Student: What surface does this minibinder cover on its target, a ribosomal protein S18 acetylase RimI-like enzyme from Nocardiaceae?

The target is: MNYSRVADPGNTSVRVVPAEARDLAAAAQLLVDFNREYNDPAPDPAWLADHLSTLIAGGDTSVLLLGDPAVAVAVLRFRTSTWSASSEAYLAEFYVIPPLRGRGIGSQFLAAILDHARERGATYMDLTTTEEDRAARRVYEKHGFDCHEGKGQGPVSLYYELDLE

The starting binder is: DFFDELPDLSQSEAKGRVVRRYSDAFAEAEARGLTEEEDEALFQQWLADLREVQARHRAAGKDVNDPFLALIESN

The predicted pose of the binder on its target:
């Protein structure tokens, strides 16, 4: 089962946050820090921690943390495929604190995120990022993510969004 | 001065204060466009402060097993 991806100390430091865990406060704070870094509005951290608890308890969301104190956070959303009974994962949030960027931590964390998704039964994962985020793109591409149709031979896939309010 | 109160905290809480202390510095330096030399210097200063937390806990007779520092140093 487990082809040992040689776990370095970073992989042993990754944990999945339970619905009632004290770690939800740390996860919420990192997500707020993430939004603030991009000059985006962020909710109250206490509200967000409680909200994450609800999402985790609902069964379709995982929150992962790296380190104690936590230095990275990820949020995964799971859904059943349209085309089969398989589960699919969406990497909704992926954040590493500034001091650790460019040092391999993101790649180590992503490996553990993929392992968790596989353990949850996902056979597919997607994410979105911007063209300008070359550091994140390098991490994703190293792990086999591809933004082209036809496994790199087709056109670039575009992400479109629309507010419905 | 900053370090004087830290041994009263758990290692996680004390290290969290060091992490927070440096977050703005790293974000500002990134925005400015660090050279590799500047990035390494700031990182080594951060590591030194994390090691100081461990040293202060050791001097206070506390457990010094520190998987967090091992994580940071491995990179």
């Amino acid at each position: 089962m487990n082809y040992s991806r040689v776990a370095d100390p970073g992989n042993t430091s990754v944990r999945v946050v339970p619905a009632e865990a004290r770690d939800l406060a740390a996860a919420a704070q990192l997500l707020v820090d993430f939004n603030r870094e991009y000059n985006d509005p962020a909710p109250d951290p206490a509200w967000l921690a409680d909200h994450l608890s609800t999402l985790i308890a609902g069964g379709d969301t995982s929150v992962l943390l790296l380190g104690d104190p936590a230095v990275a956070v990820a949020v995964l959303r799971f859904r059943t495929s349209t085309w089969s009974a398989s589960s699919e994962a969406y990497l909704a949030e992926f954040y590493v604190i500034p001091p650790l960027r460019g040092r391999g931590i993101g790649s180590q964390f992503l490996a553990a995120i993929l392992d968790h998704a596989r353990e949850r039964g996902a056979t597919y994962m997607d994410l979105t990022t911007t063209e300008e985020d070359r550091a994140a793109r390098r991490v994703y591409e190293k792990h086999g993510f591809d933004c082209h149709e036809g496994k790199g031979q087709g056109p670039v896939s575009l992400y479109y969004e629309l507010d419905l309010e | 001065d900053f370090f004087d109160e830290l041994p009263d905290l758990s290692q996680s809480e004390a290290k969290g204060r060091v992490v927070r202390r440096y977050s703005d510095a790293f974000a500002e330096a990134e925005a400015r466009g660090l050279t590799e030399e500047e990035d390494e210097a700031l990182f080594q200063q951060w590591l030194a402060d994390l090691r100081e937390v461990q040293a202060r806990h050791r001097a206070a007779g506390k457990d010094v097993n520190d998987p967090f520092l091992a994580l940071i140093e491995s990179n």

Tutor: Its helices cover a hydrophobic patch that includes the target's L66, P69, V71, P98, P99 and L100, with charged residues such as D33, E37, D68 and R103 nearby. All structures and binding outcomes here are computed predictions, with nothing measured experimentally.

Student: The binder's W46, in helix 3, rests against the target's P99 and L100. What does W46F do?

Tutor: The mutant is a better predicted binder and becomes the running best. F46 keeps only the P99 contact. The smaller ring may fit more easily, though the contacts alone don't explain the gain.

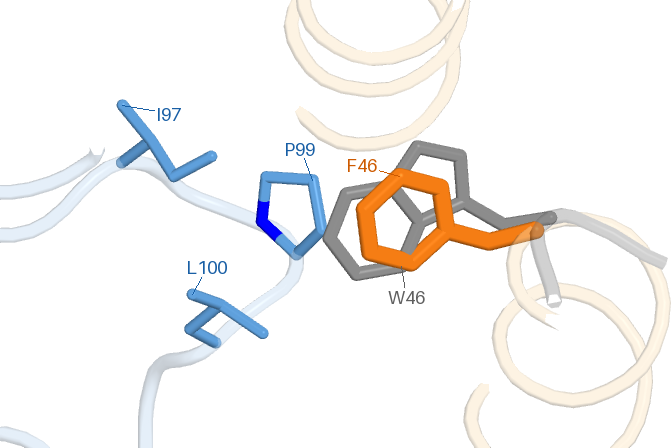
W46F beside the target's I97, P99 and L100, with the old side chain gray, the new one orange and target residues blue. Each close-up shows one of several predicted models, with close polar atoms joined by dashes; the description keeps to bonds found in a majority of the models.

Student: On the same helix, F43 lies against the target's R103. What about F43W?

Tutor: Predicted binding is about the same, so F43 stays. Tryptophan touches the target's L100 as well as R103, but the binder's E40 loses its salt bridge to R103. The two effects may cancel.

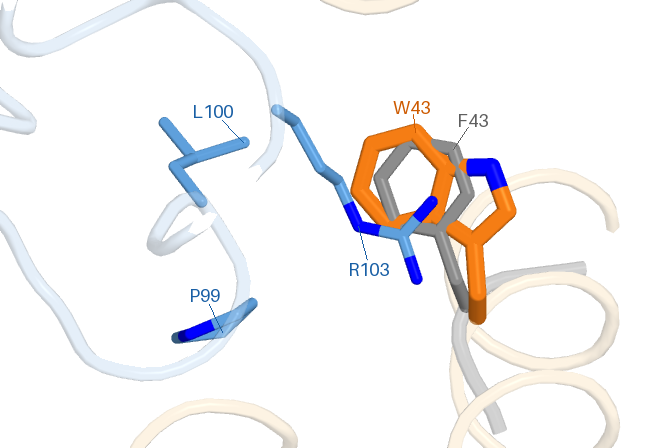
F43W with the target's P99, L100 and R103.

Student: And F46S, replacing the ring that sits on the target's P99?

Tutor: It comes out far behind in the prediction. The binder can't be placed reliably, so there are no new contacts to interpret. Serine is probably too small and polar for a spot that either aromatic residue can cover.

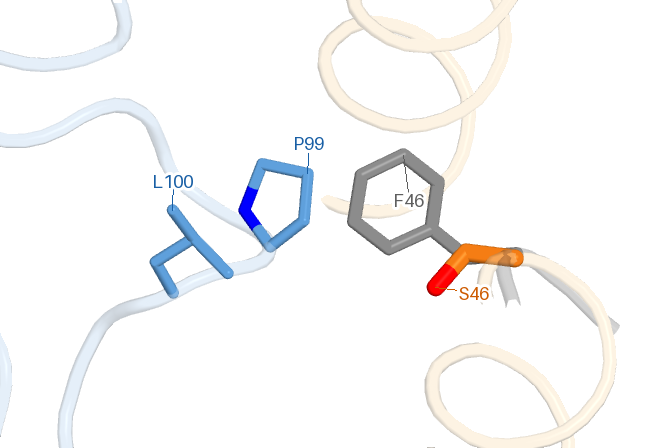
F46S, overlaid on the earlier design's pose, near the target's P99 and L100.

Student: In binder helix 4, I72 meets the target's L100. How does I72A fare?

Tutor: Predicted binding is weaker. Alanine hardly reaches L100, and the binder's L71 loses the target's I105. New contacts from binder V19 and N75 to target I97 and R103 apparently can't replace that hydrophobic packing.

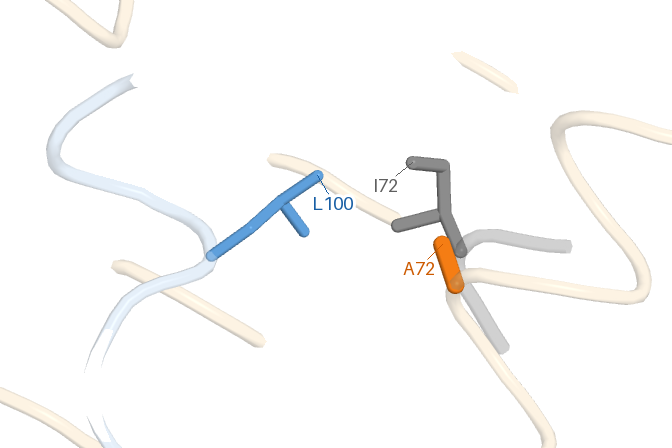
I72A next to the target's L100.

Student: A27, in binder helix 2, just grazes the target's P98. What happens with A27R?

Tutor: This mutant is predicted to bind better, so R27 joins F46 in the running best. Arginine forms a salt bridge with the target's E37, hydrogen-bonds to Y95 and lies against P98. Its length and positive charge likely engage partners beyond alanine's reach.

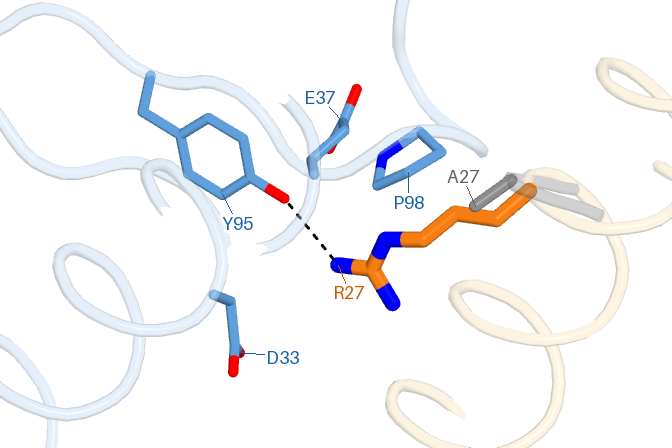
A27R among the target's D33, E37, Y95 and P98.

Student: Its neighbor F26 covers the target's P98 and P99. What does F26V give?

Tutor: A poorer predicted binder. Valine still touches both prolines, and the binder's Y22, E30 and D39 gain contacts with the target's P99, R101 and R103, respectively. Presumably a small branched side chain covers proline rings less well than a flat aromatic face.

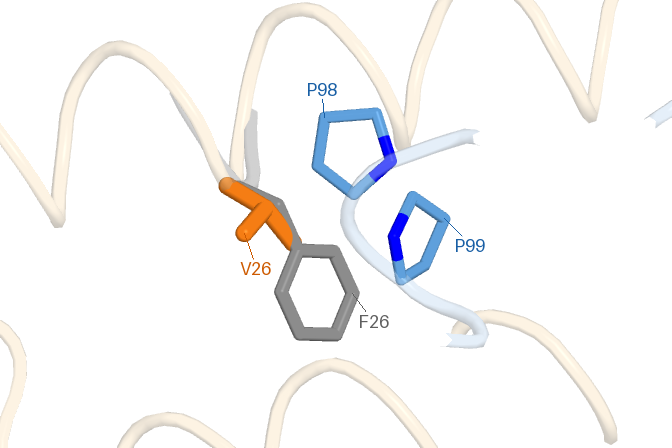
F26V at the target's P98 and P99.

Student: How about F26M, over those same prolines?

Tutor: It is predicted to bind worse than the running best. Methionine keeps both contacts, and the binder's F46 gains the target's L100, but a long, flexible chain seems no substitute for the ring.

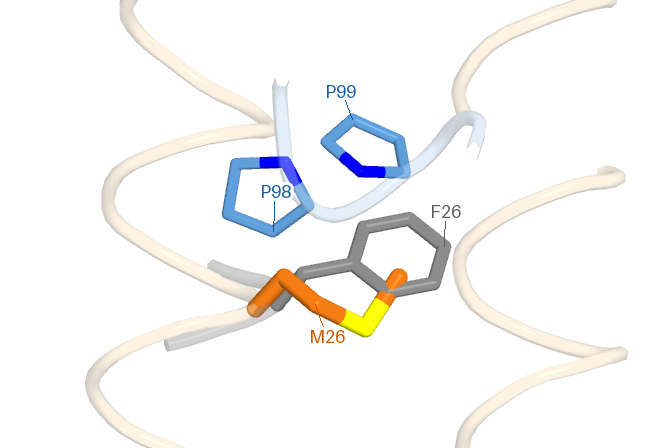
F26M at the target's P98 and P99.

Student: And F26I in that spot?

Tutor: That comes out behind in the prediction too, so F26 stays. Isoleucine also touches both prolines. All three replacements are hydrophobic, which suggests that the aromatic shape itself matters.

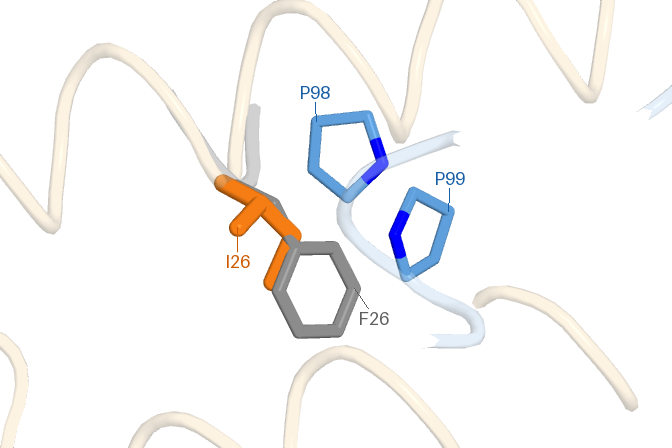
F26I at the target's P98 and P99.

Student: D39, in binder helix 3, makes a salt bridge with the target's R103. What follows from D39A?

Tutor: Predicted binding is essentially unchanged, and the running best stands. Alanine only brushes R103. The bridge may be dispensable because the binder's E40 can pair with the same arginine.

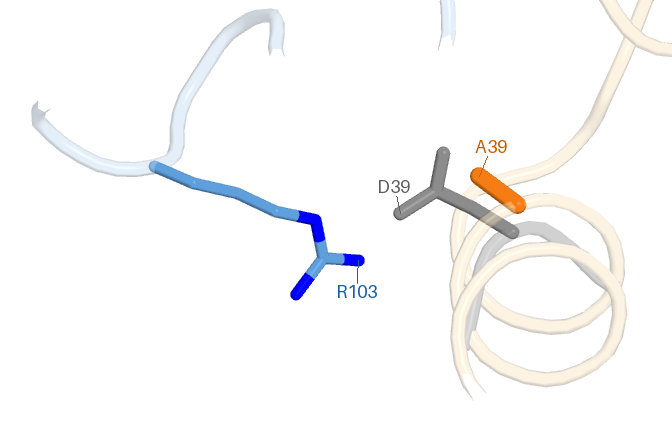
D39A beside the target's R103.

Student: S23, in binder helix 2, touches the target's P98. What does S23Q do?

Tutor: It comes out about level in the prediction and isn't kept. Glutamine hydrogen-bonds to the target's D33 and contacts I97, while binder V19 gains target V71. However, binder R27 loses target Y95 and P98, so this looks like an even trade.

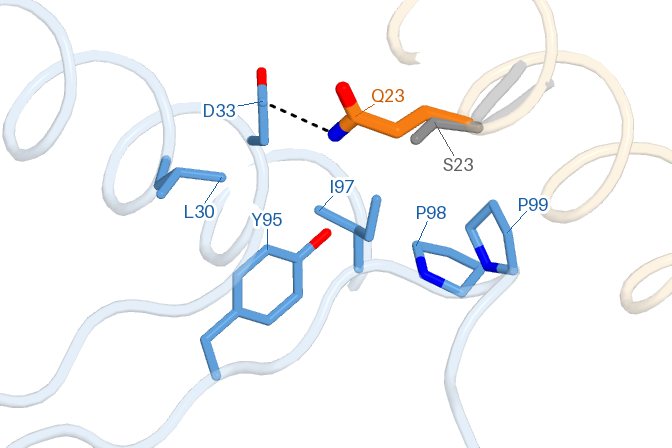
S23Q with target residues including D33, Y95, I97 and P98.

Student: L71, in binder helix 4, nestles against the target's L66 and I105. What about L71T?

Tutor: The mutant is a poorer predicted binder. Threonine loses both partners and touches the target's P9 instead. It is probably too short and polar for that hydrophobic site.

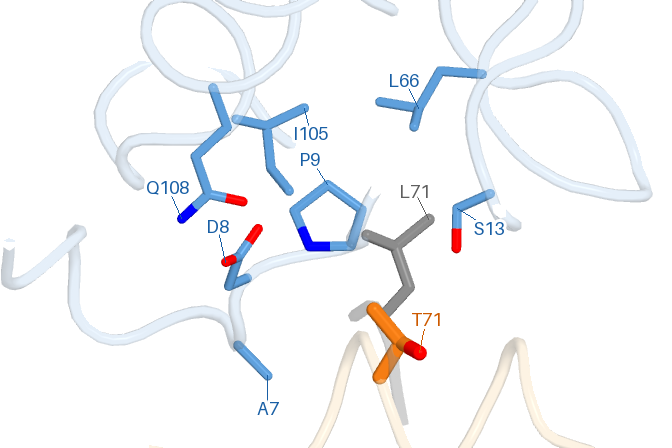
L71T with target residues including P9, L66 and I105.

Student: On that helix, the binder's F68 contacts the target's D68, P69 and V71. How does F68Y compare?

Tutor: Predicted binding is weaker. Tyrosine keeps those partners, adds the target's G67 and hydrogen-bonds to the P69 backbone, so the contacts don't account for it. One possibility is that stripping water from the hydroxyl costs more than the bond returns.

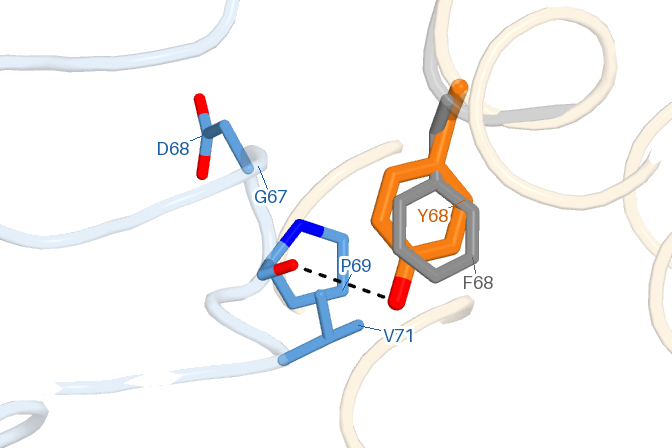
F68Y among the target's G67, D68, P69 and V71.

Student: K15, in binder helix 2, leans on the target's P69. What comes of K15Y?

Tutor: It comes out ahead in the prediction, and the running best now carries W46F/A27R/K15Y. Tyrosine meets the same proline, plausibly offering a broader, more rigid surface than lysine does.

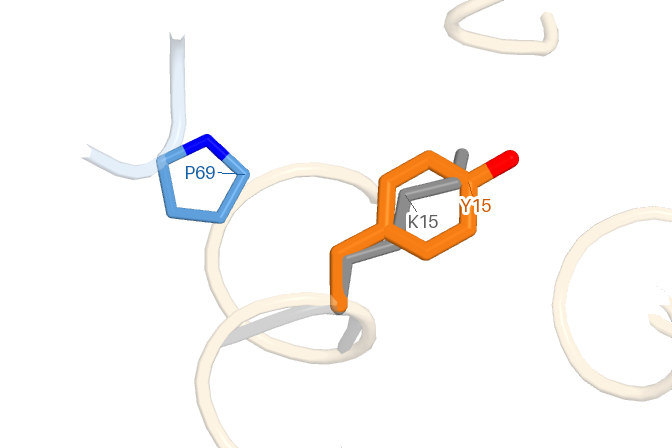
K15Y next to the target's P69.

Student: Back at the binder's F43, against the target's R103, what does F43R do?

Tutor: It is predicted to bind worse. Arginine hydrogen-bonds to the target backbone at P99 and R101 and still touches R103, but that brings two positive charges together. Repulsion is the likely cost, and both phenylalanine and tryptophan avoid it.

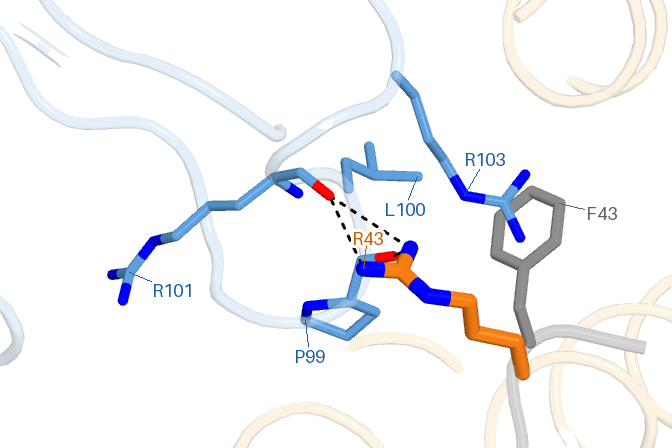
F43R with the target's P99, L100, R101 and R103.

Student: S12, in binder helix 2, hydrogen-bonds to the target's D68. And S12D?

Tutor: The change makes a poorer predicted binder. The hydrogen bond disappears, and aspartate sits near the negatively charged D68, which probably repels it.

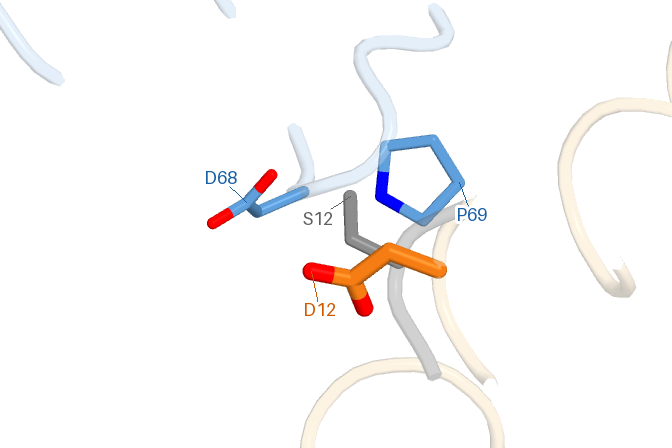
S12D near the target's D68 and P69.

Student: H57, in binder helix 3, has no consistent contact with the target. What about H57Y?

Tutor: Predicted binding is much the same, so H57 stays. Tyrosine finds no lasting partner on the target either, which likely explains it.

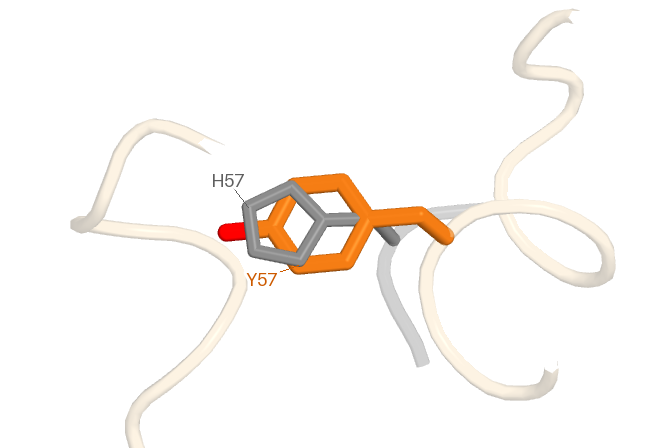
H57Y, with no target residue close enough to draw.

Student: P7, in binder helix 1, also lacks a regular target contact. How does P7E fare?

Tutor: It roughly ties with the running best in the prediction and isn't carried forward. Glutamate likewise seems to sit outside the interface.

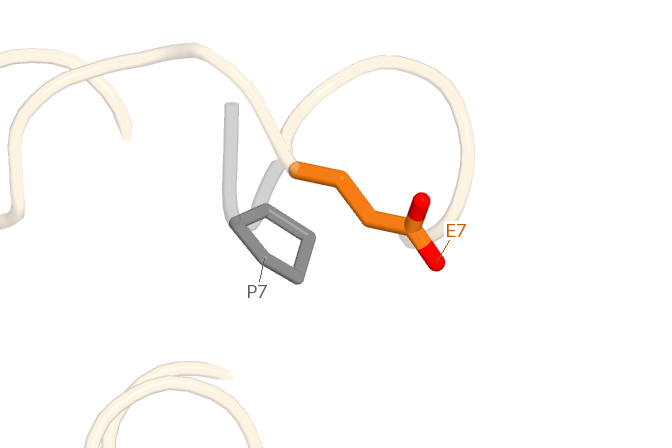
P7E, with no target residue within drawing range.

Student: Which design is best overall?

Tutor: W46F/A27R/K15Y, which is predicted to bind far better than the start and has a confidently modelled interface. Its sequence is: DFFDELPDLSQSEAYGRVVRRYSDAFREAEARGLTEEEDEALFQQFLADLREVQARHRAAGKDVNDPFLALIESN

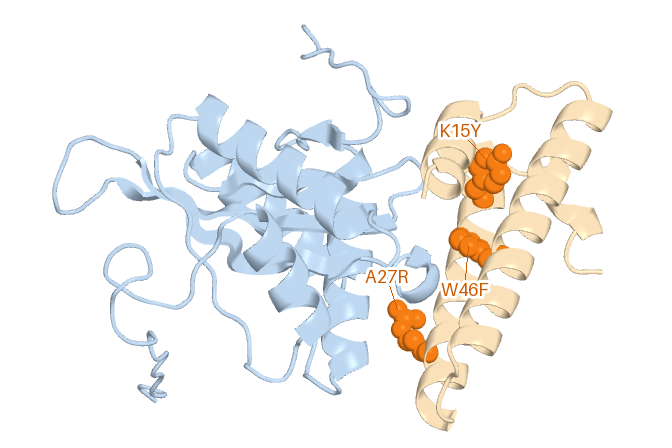
The whole final complex, with the target pale blue, the binder pale orange and the side chains changed by W46F/A27R/K15Y as orange spheres.

Student: So what does this target want from a binder?

Tutor: The predictions favor aromatic rings against the target's prolines: binder Y15 and F68 on P69, F26 on P98 and P99, and F46 on P99. Phenylalanine is preferred over tryptophan at 46 and over tyrosine at 68. The binder's L71 and I72 supply aliphatic bulk against the target's L66 and L100.

Around that patch, they favor binder R27 reaching the target's E37 and Y95, S12 hydrogen-bonding to the target's D68, and an uncharged aromatic at 43 against the target's R103. They argue against shrinking 46 to serine, shortening 71 or 72, removing the ring at 26, or placing like charges beside the target's D68 and R103.